# Mutating a minibinder against a Streptomyces HU protein

The target was an HU family DNA-binding protein from Streptomyces.

Target sequence: MSRRVRITTRLNTTDLAHALALELGISYGEARTAVRSVFGLISRAAAGGHDTAITNFGTFVSSRTRKRMARNPQNGEQIAVPAHQTVRFRPSPRLAQSVRSGDCKAGIGKLTKGSPPVRQASTQALS

Starting binder sequence: SEEEEVERLIMRGDRMLKEGNASAGELRAMAASLDRLAQRVTNPIAQETLYYVKGRLLKAAARQ

All structures and changes in binding described here were predicted by computer, not measured.

## 1. A46F

Binder A46, in helix 3, only grazed target H18. With phenylalanine there, the predicted interface was likely better than that of the starting design. F46 lay against target T14 and H18, suggesting that the larger side chain reached a helical surface that alanine had left uncovered. Elsewhere, binder E3 gained a hydrogen bond to target T14. A46F was kept, and this design became the incumbent.

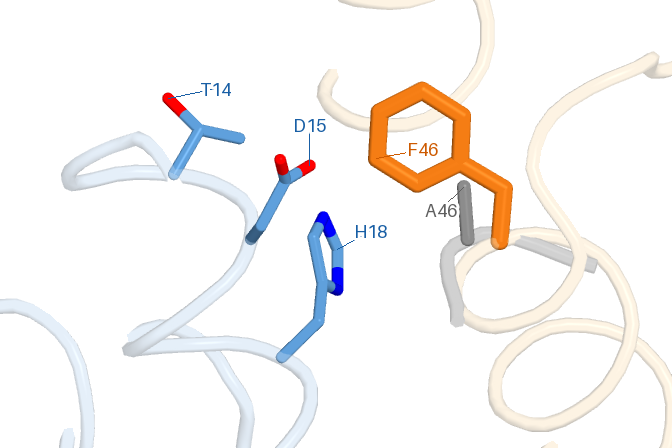
A46F beside target T14, D15 and H18, with the old side chain in gray, the new one in orange and target residues in blue. In every panel, a dashed line is a polar contact in that particular model; the text counts only contacts that most of the models share.

## 2. I45M

Binder I45, in helix 3, rested against target V5 and H18. Methionine rendered the binder far less potent in the prediction, and the incumbent stood. M45 kept both contacts and touched target A19, but binder E3 and E7 lost hydrogen bonds to target N12 and Y28, respectively. The flexible chain may have seated the binder less well than branched isoleucine.

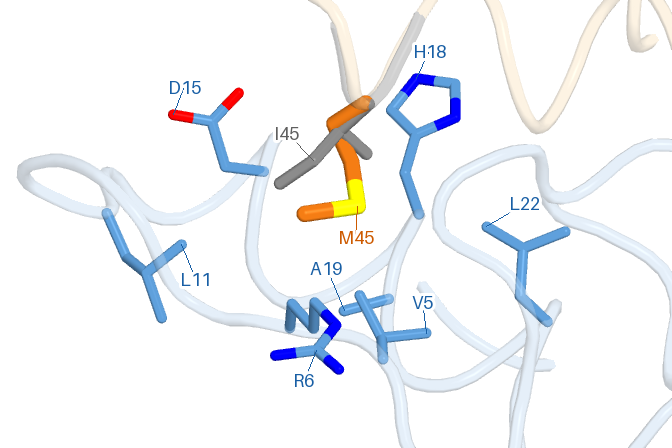
I45M, with the old binder laid onto the new pose, among target residues including V5, H18 and A19.

## 3. T49H

Binder T49, in helix 3, leaned on target H18. With histidine, the predicted affinity rose. H49 hydrogen-bonded to H18 and packed against target L22 and Y28, while binder I10 and M11 lost contact with target H18 and R32, respectively. The imidazole ring probably suited this site by offering both a polar nitrogen and a flat packing surface. T49H joined A46F in the incumbent.

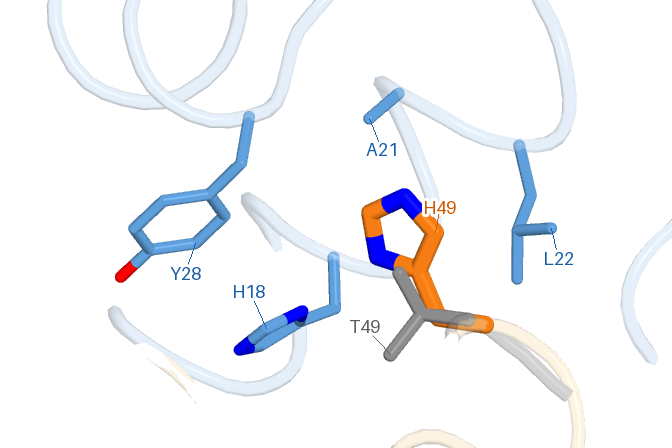
T49H with target H18, A21, L22 and Y28.

## 4. F46W

Binder F46 covered target T14 and H18. In this binder, tryptophan did not appreciably alter modelled binding. W46 stayed against H18 and exchanged the T14 contact for a hydrogen bond to target D15, so the gain and loss may have balanced. The incumbent kept F46.

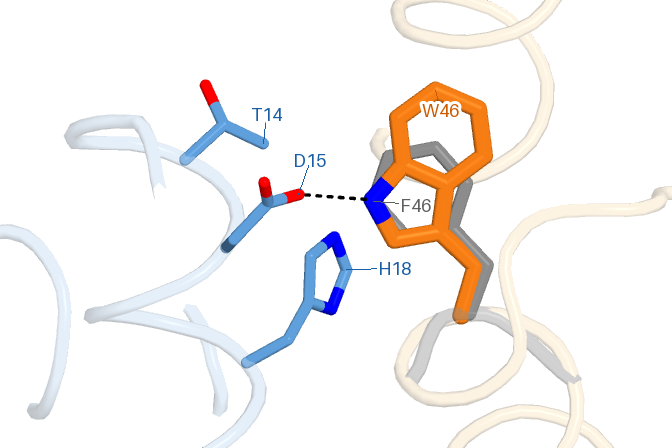
F46W with target T14, D15 and H18.

## 5. P44E

Binder P44, near the start of helix 3, brushed T8 in a target loop. The computed interface with glutamate was about as good as the incumbent's. E44 formed a hydrogen bond to T8, but such a bond at an interface edge competes with water and probably added little. Proline stayed.

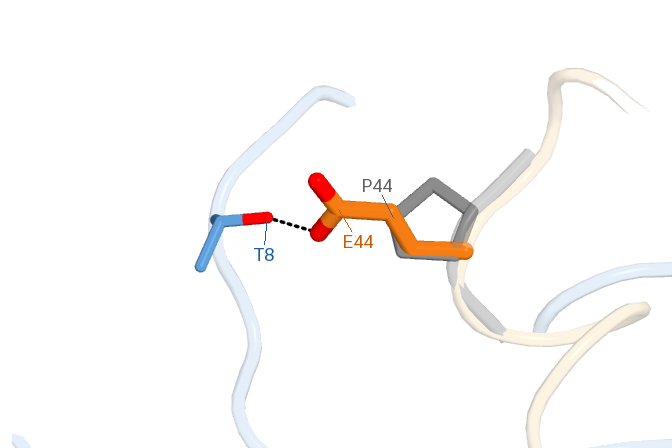
P44E beside target T8.

## 6. Y52F

Binder Y52, in helix 3, lay against target R3 and L22. Removing its hydroxyl left the binder's predicted potency about the same. F52 kept L22 but lost R3, and binder R56 gained a hydrogen bond to the backbone of target G25. The hydroxyl therefore seemed dispensable, though the mutation was not carried forward.

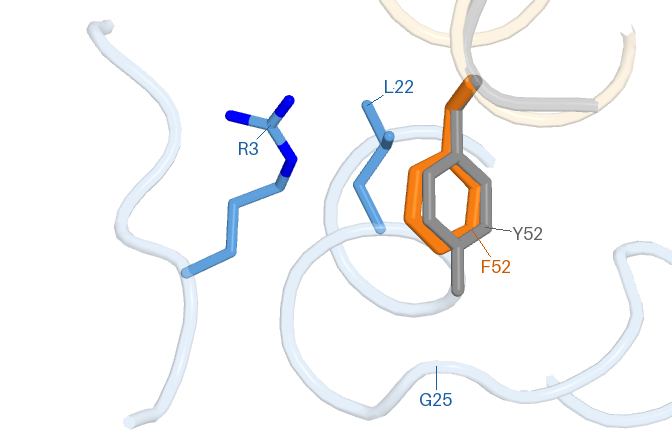
Y52F with target R3, L22 and G25.

## 7. I10S

Binder I10, in helix 1, packed against Y28 on a target helix. With serine, the computed affinity fell sharply. S10 made only glancing contact with target H18 and Y28, probably because a small polar side chain could not supply the nonpolar surface that the tyrosine ring had rested on. I10 was retained.

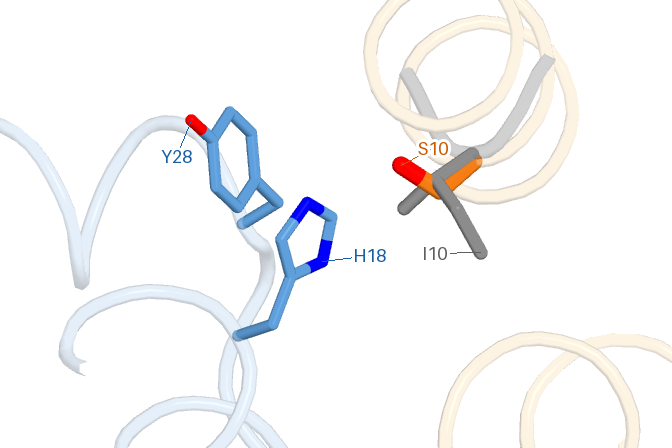
I10S with target H18 and Y28.

## 8. F46R

This design replaced binder F46, which contacted target T14 and H18, with positively charged arginine. The mutation made little difference to predicted binding. R46 gave up both contacts for a salt bridge with target D15, while binder N43 lost its hydrogen bond to that aspartate. Charge pairing apparently made up for the losses without exceeding them, and the incumbent was unchanged.

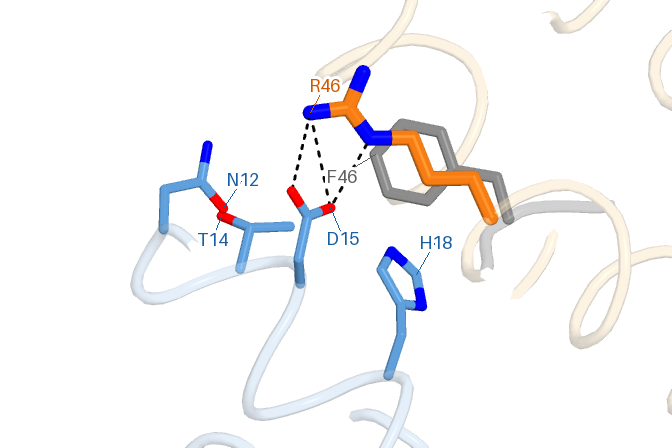
F46R with target N12, T14, D15 and H18.

## 9. I45A

In the incumbent, binder I45 nestled among target V5, H18 and A19. With alanine, the predicted interface was far worse. No reliable pose emerged, so the new contacts could not be described. A lone methyl group presumably left this largely nonpolar site underfilled. Isoleucine remained.

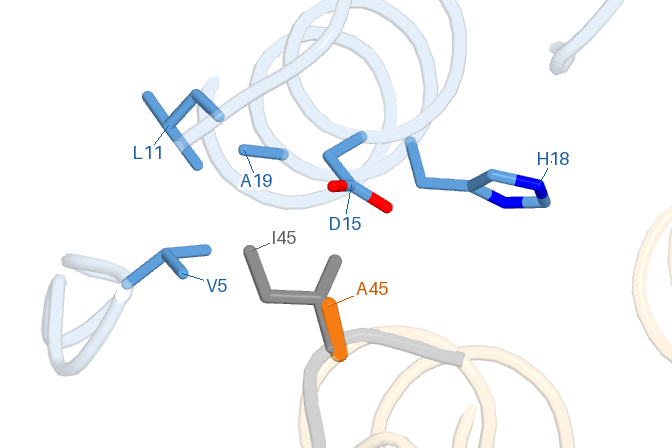
I45A with target V5, L11, D15, H18 and A19.

## 10. E3H

Binder E3, in helix 1, hydrogen-bonded to target N12 and T14 and also packed against T14. Histidine rendered the binder less potent in the model. H3 found no stable partner on the target, perhaps because its ring could not reproduce the reach and bonding geometry of glutamate. The mutation was dropped.

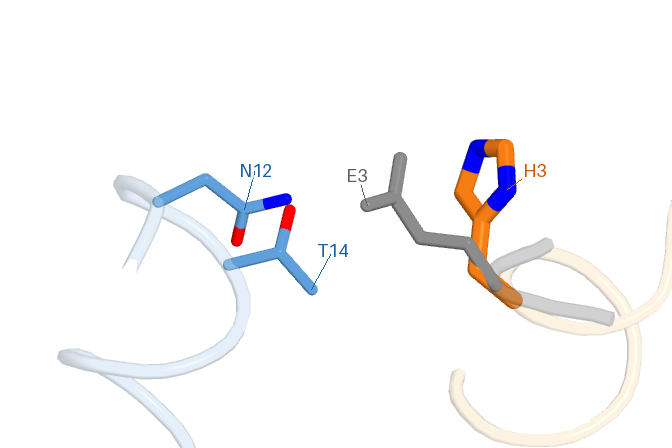
E3H with target N12 and T14.

## 11. H49M

Binder H49 hydrogen-bonded to target H18 and touched target L22 and Y28. With methionine, the expected affinity fell. M49 packed along target H18, A21 and L22 but lacked the hydrogen bond and the Y28 contact. Nonpolar bulk alone seemed a poor substitute for the polar ring, and H49 stayed.

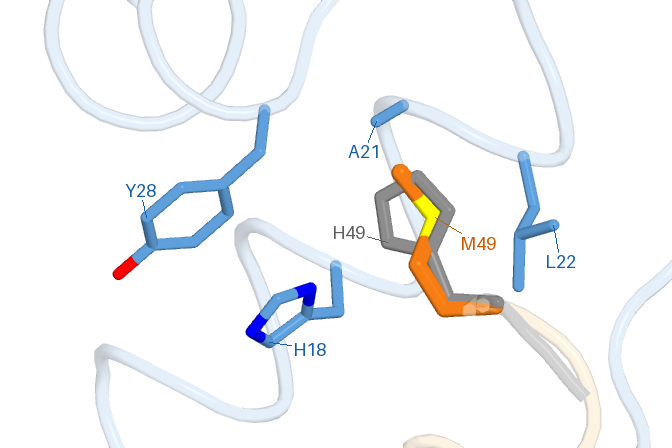
H49M with target H18, A21, L22 and Y28.

## 12. E3Y

Here tyrosine replaced binder E3, the hydrogen-bonding partner of target N12 and T14. The mutation reduced predicted binding and was set aside. Y3 still bonded to N12 but no longer touched T14. Both histidine and tyrosine had lost T14 and removed a negative charge, so either change could have been responsible.

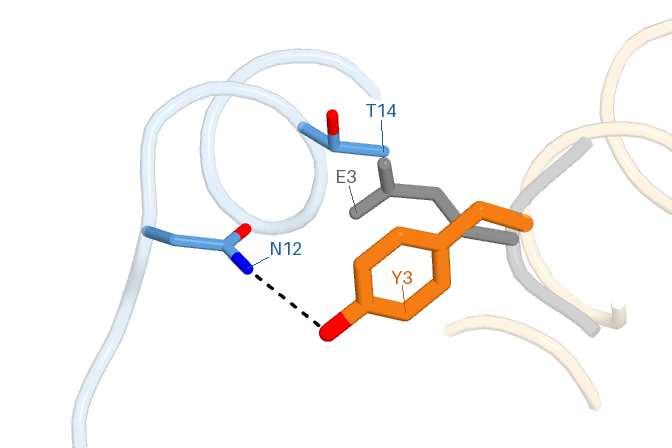
E3Y with target N12 and T14.

## 13. I10E

Glutamate took the place of binder I10, which sat against target Y28. The computed interface was much worse than the incumbent's, so I10 remained. The pose was too uncertain to assign contacts. Taken with serine, this result suggested that the position needed nonpolar character, which a longer but charged side chain could not provide.

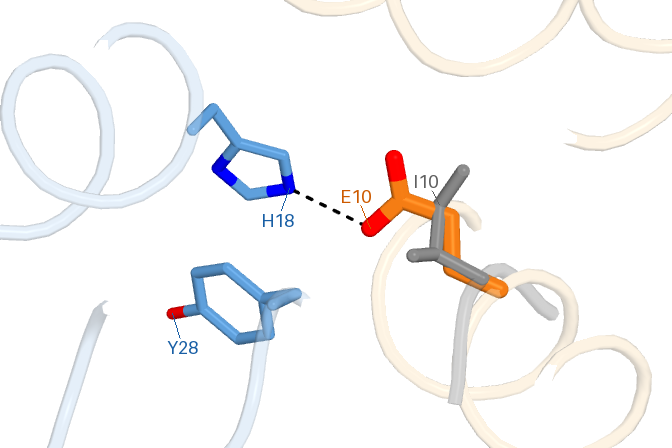
I10E with target H18 and Y28.

## 14. P44Q

Binder P44, in marginal contact with target T8, became glutamine. This rendered the binder neither clearly more nor clearly less potent in the prediction. Q44 had no lasting contact with the target, which suggested that touching T8 mattered little. The incumbent kept proline.

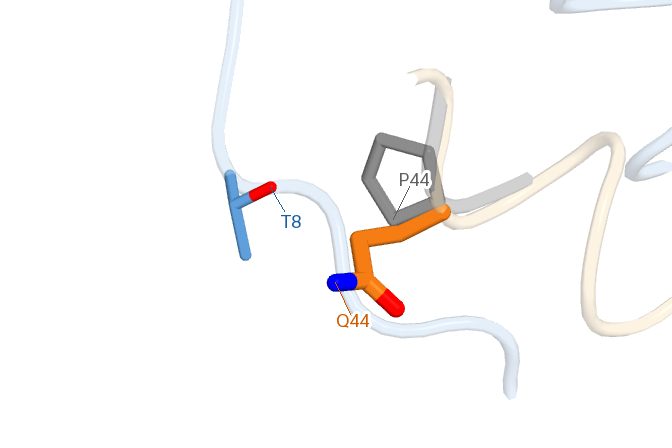
P44Q beside target T8.

## 15. F46Q

Binder F46, lying on target T14 and H18, was changed to glutamine. The modelled affinity stayed roughly where it was, and F46 was retained. Q46 touched H18 and hydrogen-bonded to target D15. Elsewhere, binder E3 lost its hydrogen bond to T14 and sat near the like-charged D15, while binder E7 traded its salt bridge with target R32 for contact with T14. As with arginine, a polar contact appeared able to stand in for aromatic packing.

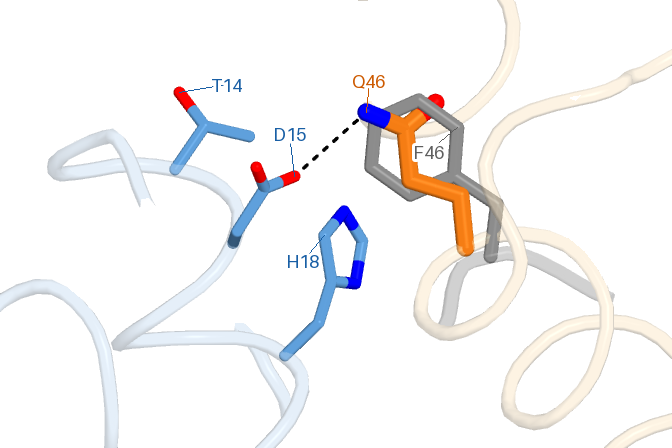
F46Q with target T14, D15 and H18.

## 16. P44T

Threonine replaced binder P44, which scarcely reached target T8. The mutation did not noticeably alter computed binding and was not adopted. T44 likewise only skimmed T8, consistent with a peripheral position where side-chain identity had little influence.

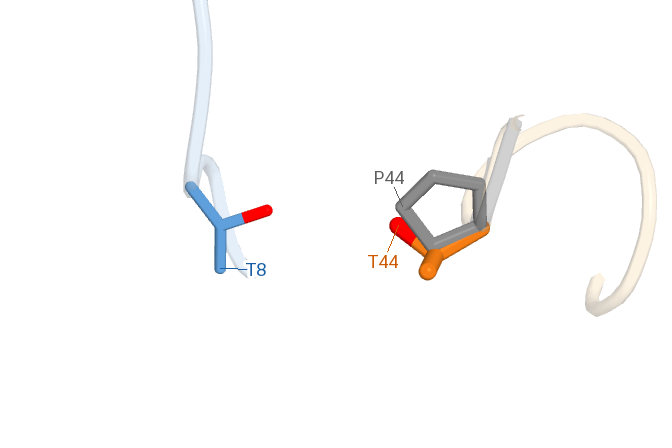
P44T beside target T8.

## 17. D14I

Binder D14, in helix 1, touched target S27 and hydrogen-bonded to the backbone of target Y28. With isoleucine, the predicted interface was far worse than the incumbent's. I14 kept the S27 contact, but its hydrocarbon side chain could not form the bond. Aspartate had probably satisfied an exposed backbone amide where a target loop led into a helix. D14 was kept.

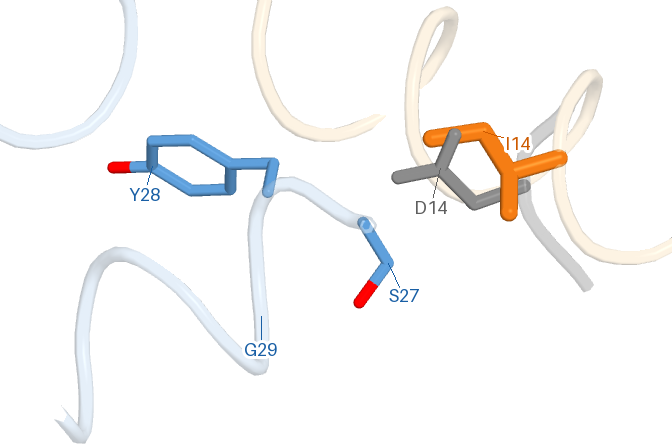
D14I with target S27, Y28 and G29.

## What the predictions favored

The best design carried A46F and T49H. Its predicted binding was far better than that of the starting design, and its interface was modelled with confidence.

Final binder sequence: SEEEEVERLIMRGDRMLKEGNASAGELRAMAASLDRLAQRVTNPIFQEHLYYVKGRLLKAAARQ

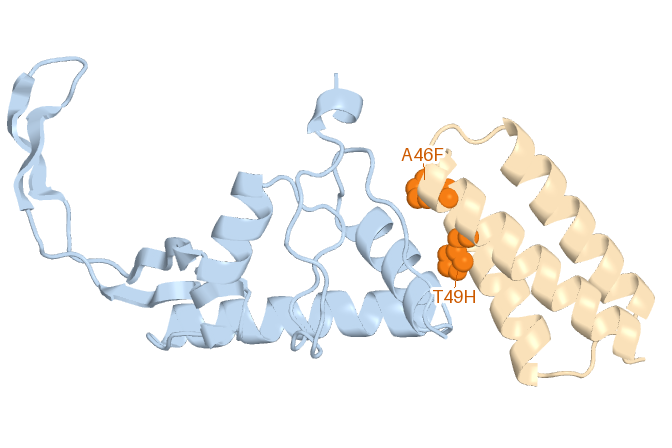
The whole final complex, with the target in pale blue, the binder in pale orange and side chains that differ from the start as orange spheres.

On binder helix 1, the predictions favored nonpolar I10 against target Y28, flanked by two hydrogen-bond acceptors: D14 for the backbone of Y28, and E3 for target N12 and T14. Binder E7 and M11 also packed against Y28, and E7 paired with target R32, but neither position was mutated.

On binder helix 3, they favored branched I45 against target V5, H18 and A19, and the polar ring of H49, which bonded to H18 while reaching target L22 and Y28. Binder position 46 seemed to need enough length to reach target T14, D15 or H18, with phenylalanine, tryptophan, arginine and glutamine serving about equally. Position 44 tolerated every residue tried, and position 52 did not need its hydroxyl.

The predictions argued most strongly against serine or glutamate at binder position 10, loss of the hydrogen-bond acceptor at 14, and a smaller or more flexible side chain at 45. They also disfavored histidine or tyrosine at 3 and methionine at 49.